# Exploring a minibinder against a Bacteroidota LprI-like protein

The target is the lysozyme inhibitor LprI-like N-terminal domain-containing protein from Bacteroidota.

Target sequence: MNKIILSLLLTFSINCFSQTQAEINQKAYDIYDKADKNLNTVYQQILIKYKSDKLFVENLKKSQRIWITFRDAEMDMKYPNYPNYYYGSIQPTCRAIYLTELTESRIKNLTIWLNGIEEGDVCSGSVKTN

Starting binder sequence: MSDANLEVLAMYEQNQFGDLAQQYIAVYAEADAEGETPETAARLRDLNQQMRRVIQRYLRVLRQIKNPTEEDRRMIAFLEIYLRAIQEALAQ

Here is the predicted structure of the unmutated complex.
Amino acid sequence: MNKIILSLLLTFSINCFSQTQAEINQKAYDIYDKADKNLNTVYQQILIKYKSDKLFVENLKKSQRIWITFRDAEMDMKYPNYPNYYYGSIQPTCRAIYLTELTESRIKNLTIWLNGIEEGDVCSGSVKTN
Amino acid sequence: MSDANLEVLAMYEQNQFGDLAQQYIAVYAEADAEGETPETAARLRDLNQQMRRVIQRYLRVLRQIKNPTEEDRRMIAFLEIYLRAIQEALAQ
Repeated sequence: MNKIILSLLLTFSINCFSQTQAEINQKAYDIYDKADKNLNTVYQQILIKYKSDKLFVENLKKSQRIWITFRDAEMDMKYPNYPNYYYGSIQPTCRAIYLTELTESRIKNLTIWLNGIEEGDVCSGSVKTN
Repeated sequence: MSDANLEVLAMYEQNQFGDLAQQYIAVYAEADAEGETPETAARLRDLNQQMRRVIQRYLRVLRQIKNPTEEDRRMIAFLEIYLRAIQEALAQ
């Protein structure tokens, strides 16, 4: 059994062991940074496309400010400020993953205003029709 | 969870597995050169228990990837074979 286990490990590439936890954490935050930049792009595109609808623009700005507060509250809810020993070295990766999930959900919702909605939808509201 | 984030979690599990693998190789080399003792046998068994747990987590992450790469598929196949070998070793 142990000879078989050793043989399998020796055929496994040692190059798989080159990454540090710090590098993994950085990759997770790069993914979040891209999602955050994408959200900002979507938000700015909606502001441009809807600039003539002042009431919508005011409500969008308010909604976005509240969403940022909600995002930060969600982060504190999932990852409370427990003592330092409570979390492992993977914790920055875990935080970045949840930030990305919250941000991608917001992008999906806001993208409705860019894509528009089919004409005749009685619930279209402020969304421009195609 | 996005495939990109699943790949990051897979990188974490790969690091955990690699660390345990290096320890296993070192302990096995000690036992091979000097003869197995009850202590080295216990160390190898403990490392196998730890590797089993990491492999199970690693497989759980990889199997969630919606569009796995060829490297992901090769890793899954390897980990499944390795898991069976560890389970047999631990059953003794």

Every structure and outcome described here comes from computational prediction, and none has been measured.

## Variant 1

Q: The binder takes asparagine in place of Ser2 and arginine in place of Gly18. Ser2, in the opening loop, only grazes target Glu104, and Gly18, in helix 1, has no lasting contact with the target. How does the pair fare?

A: It scores above the starting design and becomes the parent, the design on which further mutations are made. Asn2 hydrogen-bonds to target Glu104, and Arg18 lies against target Cys16 and Ser18. The added reach at either position could explain the gain.

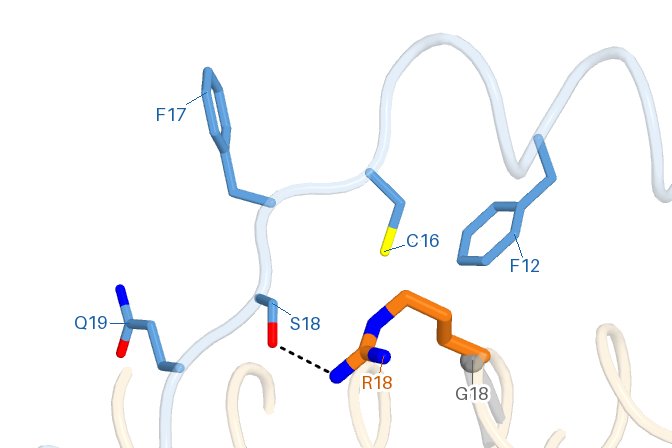
Arginine in place of Gly18 near target Cys16 and Ser18, with the old side chain gray, the new one orange and target residues blue. The close-ups each come from a single predicted structure, whose polar contacts are dashed; the description keeps to bonds found in a majority of the models.

## Variant 2

Q: Binder Met1, in the opening loop, rests on target Ile97. What happens with proline in its place?

A: The variant scores about level with the parent, so methionine stays. Proline also rests on Ile97, which suggests that its compact nonpolar ring serves as well as a long, flexible chain.

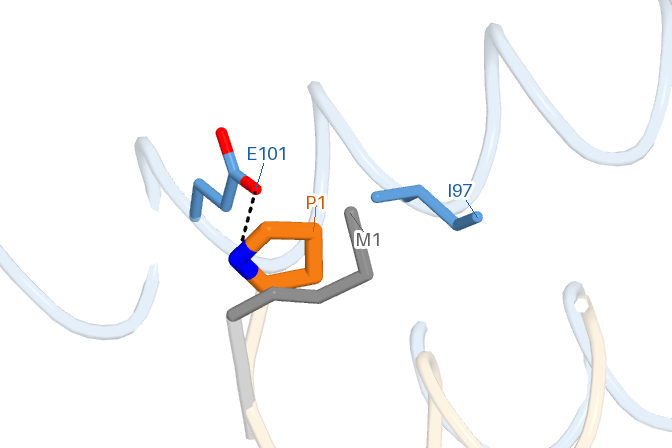
Proline in place of binder Met1, beside target Ile97 and Glu101.

## Variant 3

Q: What about threonine in place of binder Arg18, the helix 1 residue lying against target Cys16 and Ser18?

A: There is little to choose between them, and the parent stands. Threonine gives up both contacts and only brushes target Phe12. Arginine's contacts therefore seem dispensable, hinting that the earlier gain comes from Asn2 or simply from replacing a flexible glycine in a helix.

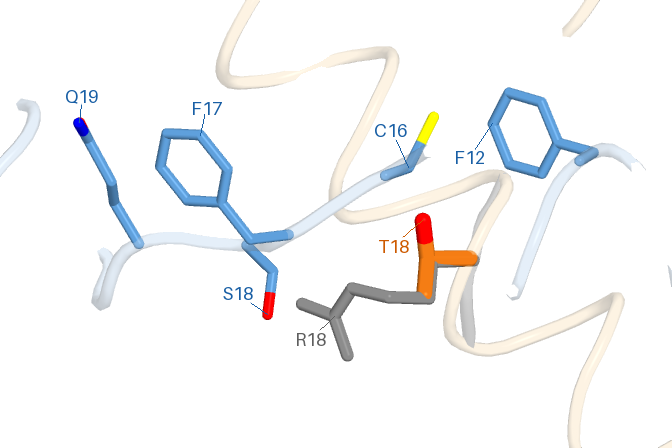
Threonine in place of Arg18, with target Phe12, Cys16 and Ser18.

## Variant 4

Q: In helix 3, binder Ile81 touches target Leu8. How does valine in its place compare?

A: It scores about the same and is not kept. Valine still reaches Leu8, so isoleucine's extra carbon appears unnecessary. Binder Arg18 gains a hydrogen bond to the backbone of target Phe17, without evident benefit.

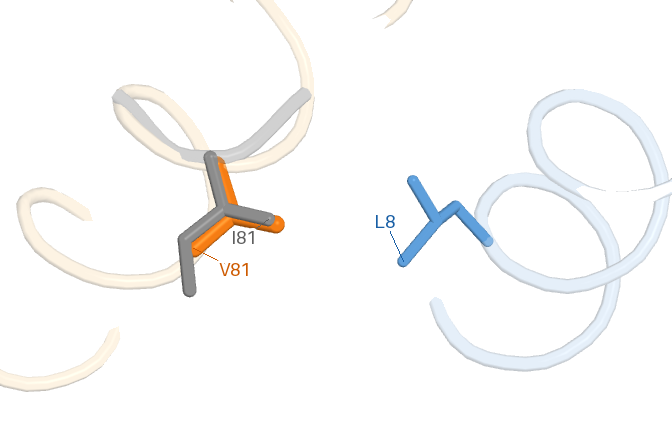
Valine in place of Ile81, next to target Leu8.

## Variant 5

Q: Helix 1 receives alanine in place of Phe17 and tryptophan in place of Tyr24. Phe17 contacts target Leu9 and Phe12, while Tyr24 hydrogen-bonds to target Asn2 and leans on target Ile5 and Leu9. What is the result?

A: This variant scores above the parent, and both mutations are carried forward. Trp24 lacks the hydrogen bond but spreads over target Asn2, Ile5, Leu6 and Leu9, while Ala17 touches only Phe12. Binder Gln14 and Arg18 gain hydrogen bonds to the backbone of target Phe17, although some packing elsewhere on target Leu8, Leu9 and Leu10 is lost. The broad indole ring plausibly suits this greasy helix, and alanine may make room, but their effects cannot be separated.

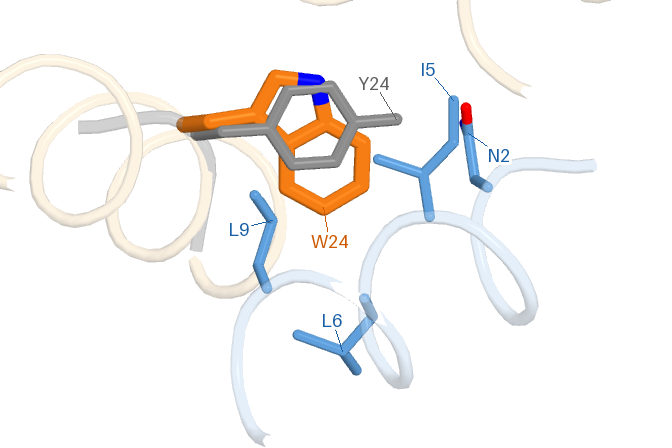
Tryptophan in place of Tyr24, with target Asn2, Ile5, Leu6 and Leu9.

## Variant 6

Q: What follows from isoleucine in place of both Tyr12 and Gln14 in helix 1? Tyr12 sits against target Gln21 and Ile90; Gln14 touches target Cys16 and hydrogen-bonds to the backbone of target Phe17.

A: The design scores far below the parent and is discarded. Ile12 meets target Ile90 and Thr93 but leaves Gln21, and Ile14 shifts to target Phe12, its side chain unable to form a hydrogen bond. Losing the aromatic ring, the amide or both may be responsible.

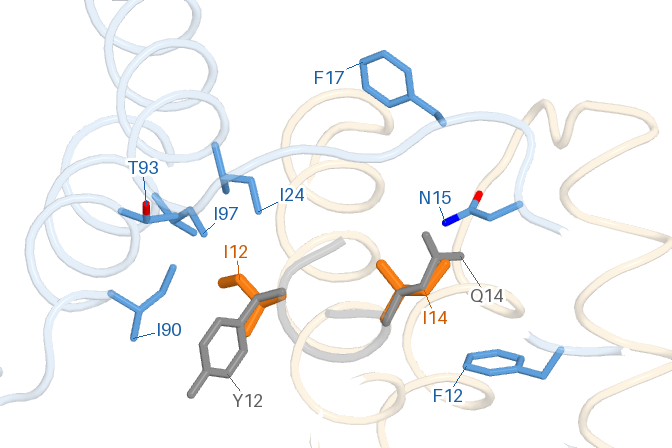
Isoleucine in place of Tyr12 and Gln14, with target Phe12, Phe17, Ile90 and Thr93.

## Variant 7

Q: Binder Tyr12 spans target Gln21 and Ile90, and Phe78, in helix 3, covers target Leu8, Thr11 and Phe12. How does the binder do with lysine in place of Tyr12 and tryptophan in place of Phe78?

A: It scores far below the parent, so neither mutation stays. Lys12 keeps only Ile90, and Trp78 keeps Leu8 and Phe12 but loses Thr11. A charge beside nonpolar Ile90 may be costly, and the larger ring at 78 may fit poorly.

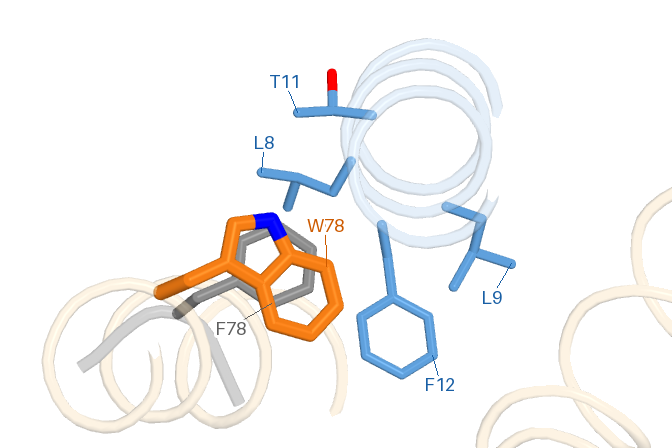
Tryptophan in place of Phe78, among target Leu8, Leu9, Thr11 and Phe12.

## Variant 8

Q: In helix 1, binder Gln14 touches target Cys16 and hydrogen-bonds to the backbone of target Phe17. What does lysine in its place do?

A: Lysine scores below glutamine, which is retained. The Cys16 contact survives, but the hydrogen bond goes, and binder Met11 parts from target Gln19. As this is the only mutation, it suggests that a neutral amide suits this target loop better than a long, charged side chain.

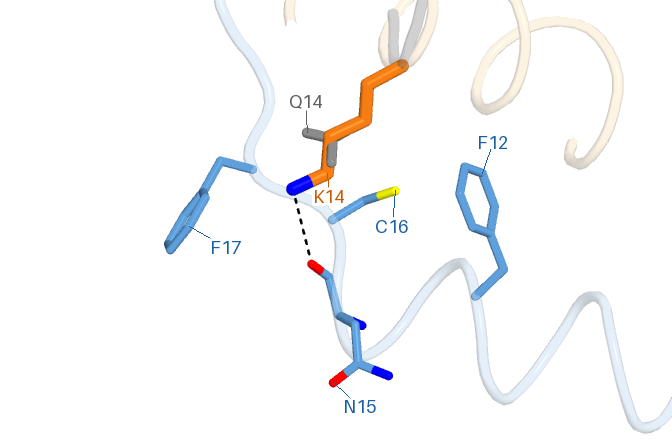
Lysine in place of Gln14, near target Cys16 and Phe17.

## Variant 9

Q: Binder Tyr82, in helix 3, presses against target Leu8 and Leu9. What comes of leucine in its place?

A: The variant scores above the parent and replaces it. Leu82 touches the same two leucines, while binder Ile25 regains target Leu10 and binder Ile81 regains target Leu8. A smaller, wholly nonpolar side chain probably lets its neighbors settle more closely around the target helix.

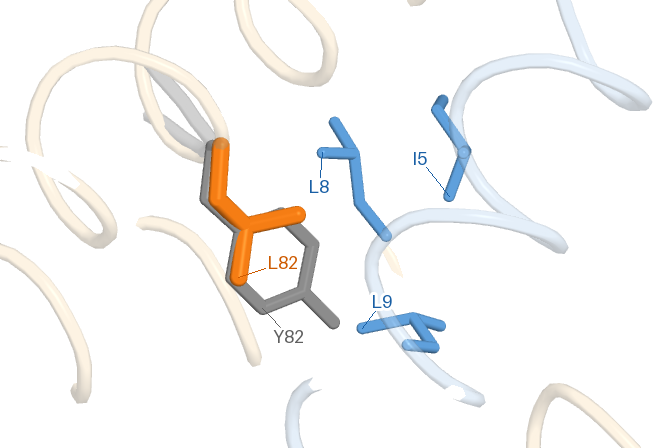
Leucine in place of Tyr82, with target Ile5, Leu8 and Leu9.

## Variant 10

Q: Helix 1 takes phenylalanine in place of both Tyr12, which contacts target Gln21 and Ile90, and Tyr28, which contacts target Asn2 and Leu6. Where does this leave the design?

A: It scores roughly even with the parent, and the tyrosines remain. Both phenylalanines keep the same partners, so the hydroxyl groups appear to add little.

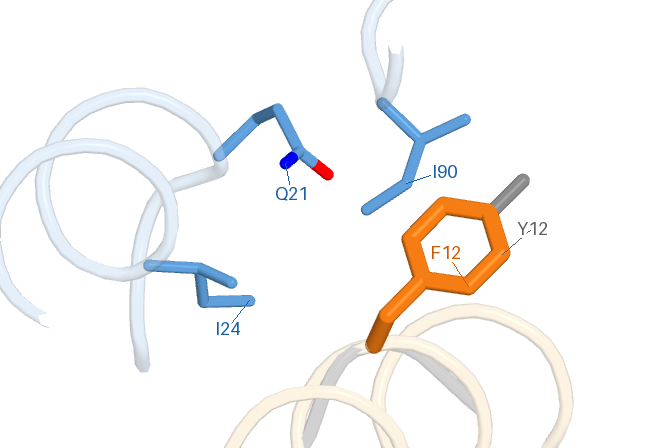
Phenylalanine in place of Tyr12, beside target Gln21, Ile24 and Ile90.

## Variant 11

Q: How does methionine in place of Tyr12 fare alongside isoleucine in place of Ala85? Binder Tyr12 lies on target Gln21 and Ile90, and Ala85, in helix 3, only skims target Met1, Ile4, Ile5 and Leu8.

A: The pair scores below the parent and is dropped. Ile85 makes fuller contact with target Ile4, Ile5 and Leu8, while Met12 touches target Ile24, Ile90 and Thr93 but not Gln21. All three nonaromatic replacements at 12 lose Gln21 and accompany a decline. That points to a role for the ring, though each comes with a second mutation.

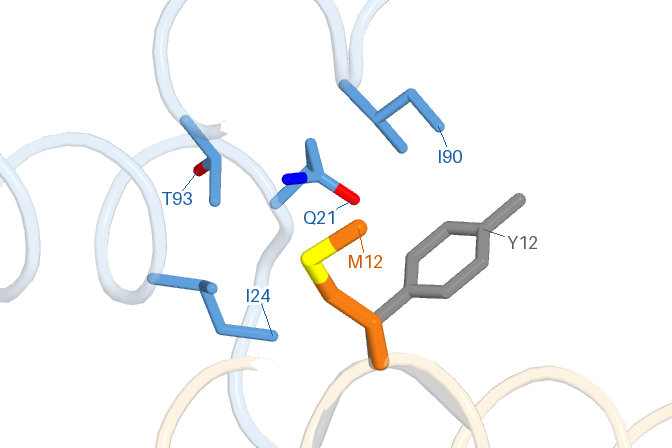
Methionine in place of Tyr12, with target Gln21, Ile24, Ile90 and Thr93.

## Variant 12

Q: Binder Trp24 covers target Asn2, Ile5, Leu6 and Leu9, and binder Leu82 meets target Leu8 and Leu9. What happens with valine in place of Trp24 and methionine in place of Leu82?

A: The result scores below the parent, which stays. Val24 reaches only Leu9, and Met82 trades Leu9 for target Phe12. Reduced coverage of the target helix by valine is a likely cause, though methionine may contribute.

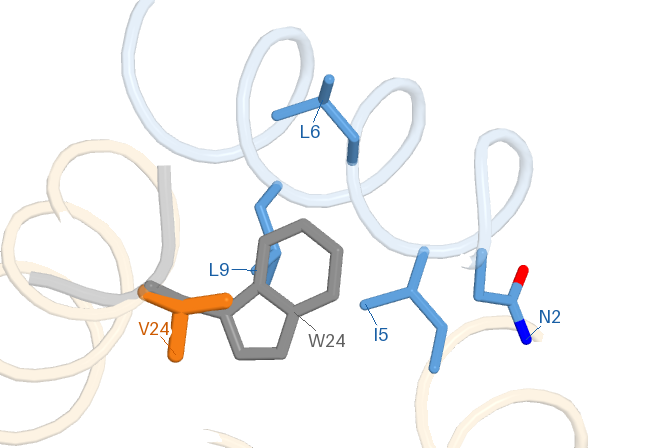
Valine in place of Trp24, with target Asn2, Ile5, Leu6 and Leu9.

## Variant 13

Q: Near the end of helix 3, binder Glu88 leans on target Met1. What is the effect of glycine in its place?

A: The two designs score about alike, and glutamate is kept. Glycine hardly reaches the methionine, suggesting that this contact at the target's tip matters little.

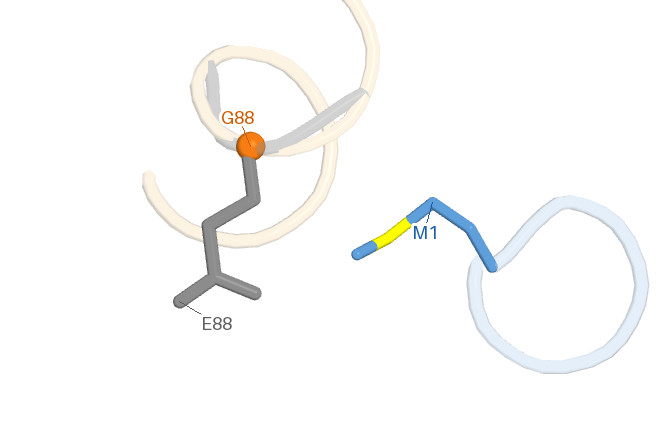
Glycine in place of Glu88, near target Met1.

## Variant 14

Q: Helix 3 receives glutamate in place of Met75, which rests on target Phe12, and phenylalanine in place of Leu82, which touches target Leu8 and Leu9. How do they compare with the parent?

A: Together they score below it and are set aside. Glu75 only grazes Phe12. Phe82 keeps both leucines, but binder Ile25 and Ile81 lose the contacts they regained in variant 9. A ring at 82 may again hold the helices apart, and a carboxylate is probably a poor partner for Phe12.

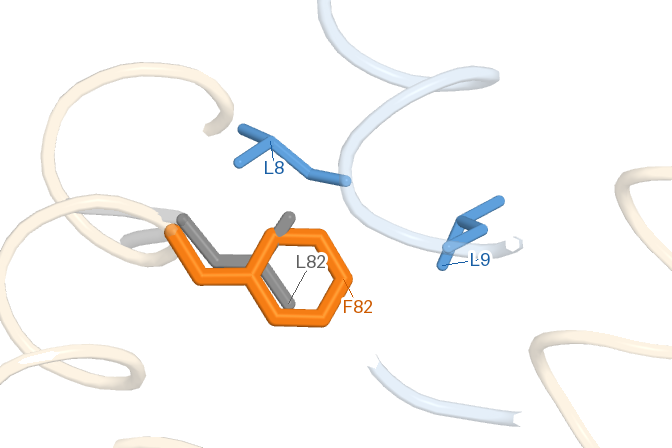
Phenylalanine in place of Leu82, beside target Leu8 and Leu9.

## Variant 15

Q: Early in helix 1, binder Ala4 contacts target Ile31. What does glutamate in its place bring?

A: It scores on a par with the parent and is not adopted. Glu4 keeps Ile31 and adds a salt bridge to target Lys34. The cost of drawing these charges away from water may offset their attraction.

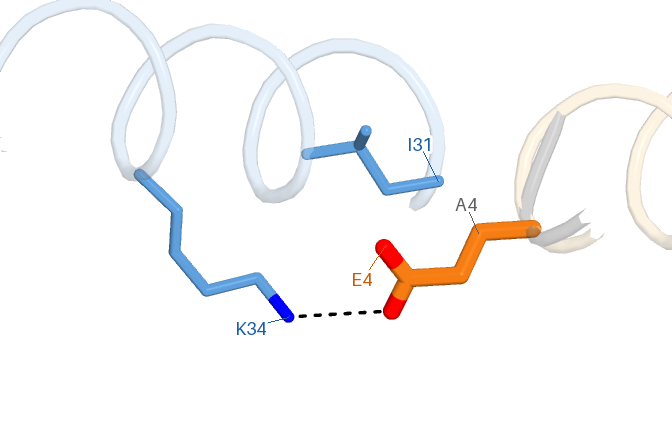
Glutamate in place of Ala4, with target Ile31 and Lys34.

## Variant 16

Q: In helix 1, Asn5 touches target Ile31 and Ile97, and Tyr28 touches target Asn2 and Leu6. What about aspartate in place of Asn5 with glutamine in place of Tyr28?

A: The variant scores much like the parent, which is retained. Asp5 keeps only Ile97, and Gln28 exchanges the ring's packing for a hydrogen bond to target Asn2. The new bond may compensate, or the lost contacts may be minor.

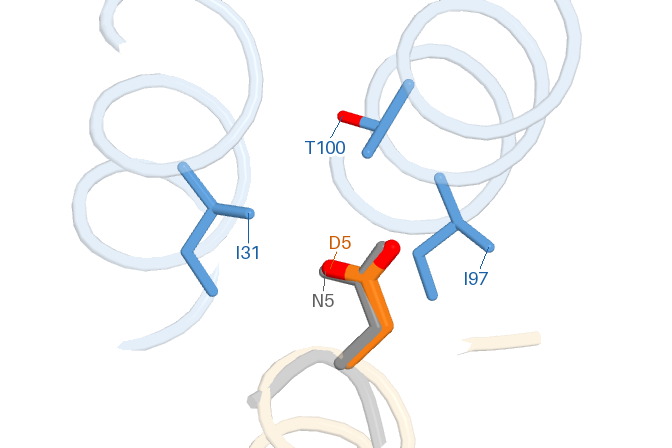
Aspartate in place of Asn5, near target Ile31, Ile97 and Thr100.

## Variant 17

Q: The binder takes valine in place of Ile25 and lysine in place of Tyr58. Ile25, in helix 1, meets target Leu6, Leu9 and Leu10, and Tyr58, in helix 2, meets target Phe12. How does it fare?

A: It scores below the parent, and neither mutation is kept. Val25 loses Leu9, and Lys58 finds no consistent partner on the target. Both thin the nonpolar packing around the target helix, so either could account for the drop.

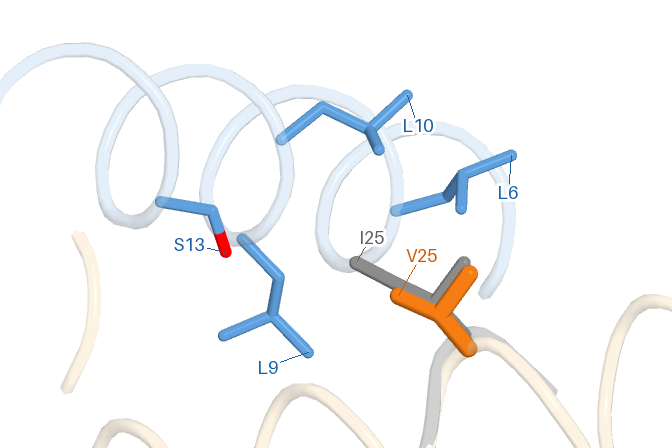
Valine in place of Ile25, with target Leu6, Leu9, Leu10 and Ser13.

## Variant 18

Q: Binder Ile86, in helix 3, makes only glancing contact with target Ile5. What changes with tyrosine in its place?

A: The design scores about level with the parent, so isoleucine stays. Tyr86 settles against target Ile5 and Leu9, while binder Ile25 loses target Leu10. The gain and loss may cancel.

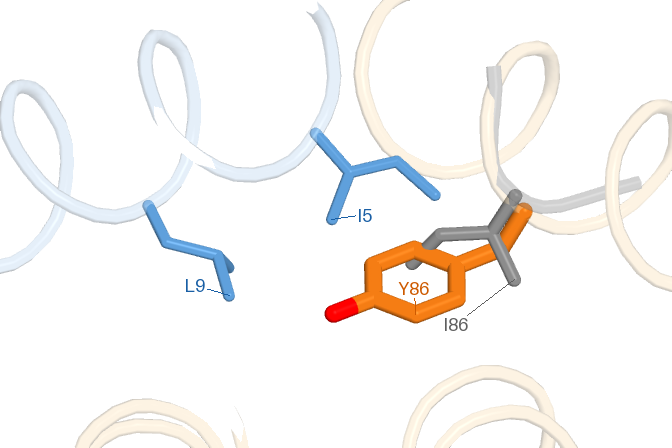
Tyrosine in place of Ile86, beside target Ile5 and Leu9.

## The final design and what the predictions favor

The best design overall is variant 9: MNDANLEVLAMYEQNQARDLAQQWIAVYAEADAEGETPETAARLRDLNQQMRRVIQRYLRVLRQIKNPTEEDRRMIAFLEILLRAIQEALAQ

It scores far above the starting design, and its interface is predicted with confidence. It carries asparagine in place of Ser2, alanine in place of Phe17, arginine in place of Gly18, tryptophan in place of Tyr24 and leucine in place of Tyr82.

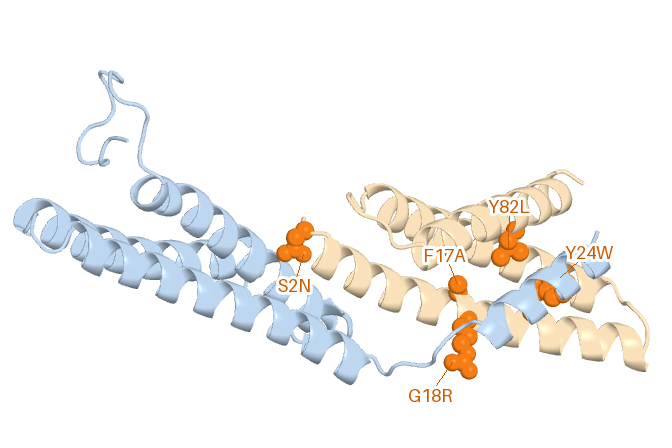
The final complex, with the target pale blue, the binder pale orange and side chains that differ from the start as orange spheres.

The predictions favor a well-fitted nonpolar surface around the target's N-terminal helix, from Ile5 to Phe12. On the binder, that means a broad ring at 24 paired with a small residue at 17, and leucine in preference to an aromatic ring at 82. Leu82 is the only improvement made by a single mutation. Binder Ile25, Tyr58, Met75 and Phe78 complete this surface, although each is tested only in a pair.

Along binder helix 1, the predictions favor glutamine at 14, beside the target loop at Cys16 and Phe17, though its hydrogen bond does not appear in every model. They also appear to favor tyrosine or phenylalanine at 12, against target Gln21 and Ile90. In the opening loop, binder Asn2 may help by hydrogen-bonding to target Glu104.

Binder positions 1, 4, 5, 18, 28, 81, 86 and 88 tolerate the replacements tried, and an added salt bridge or contact does not by itself improve predicted binding. The clearest thing to avoid is lysine at 14. With the caution that paired mutations require, the predictions also argue against removing the ring at 12, shrinking 24 or 25, enlarging 78, and placing charges at 58 or 75, where the binder meets target Phe12.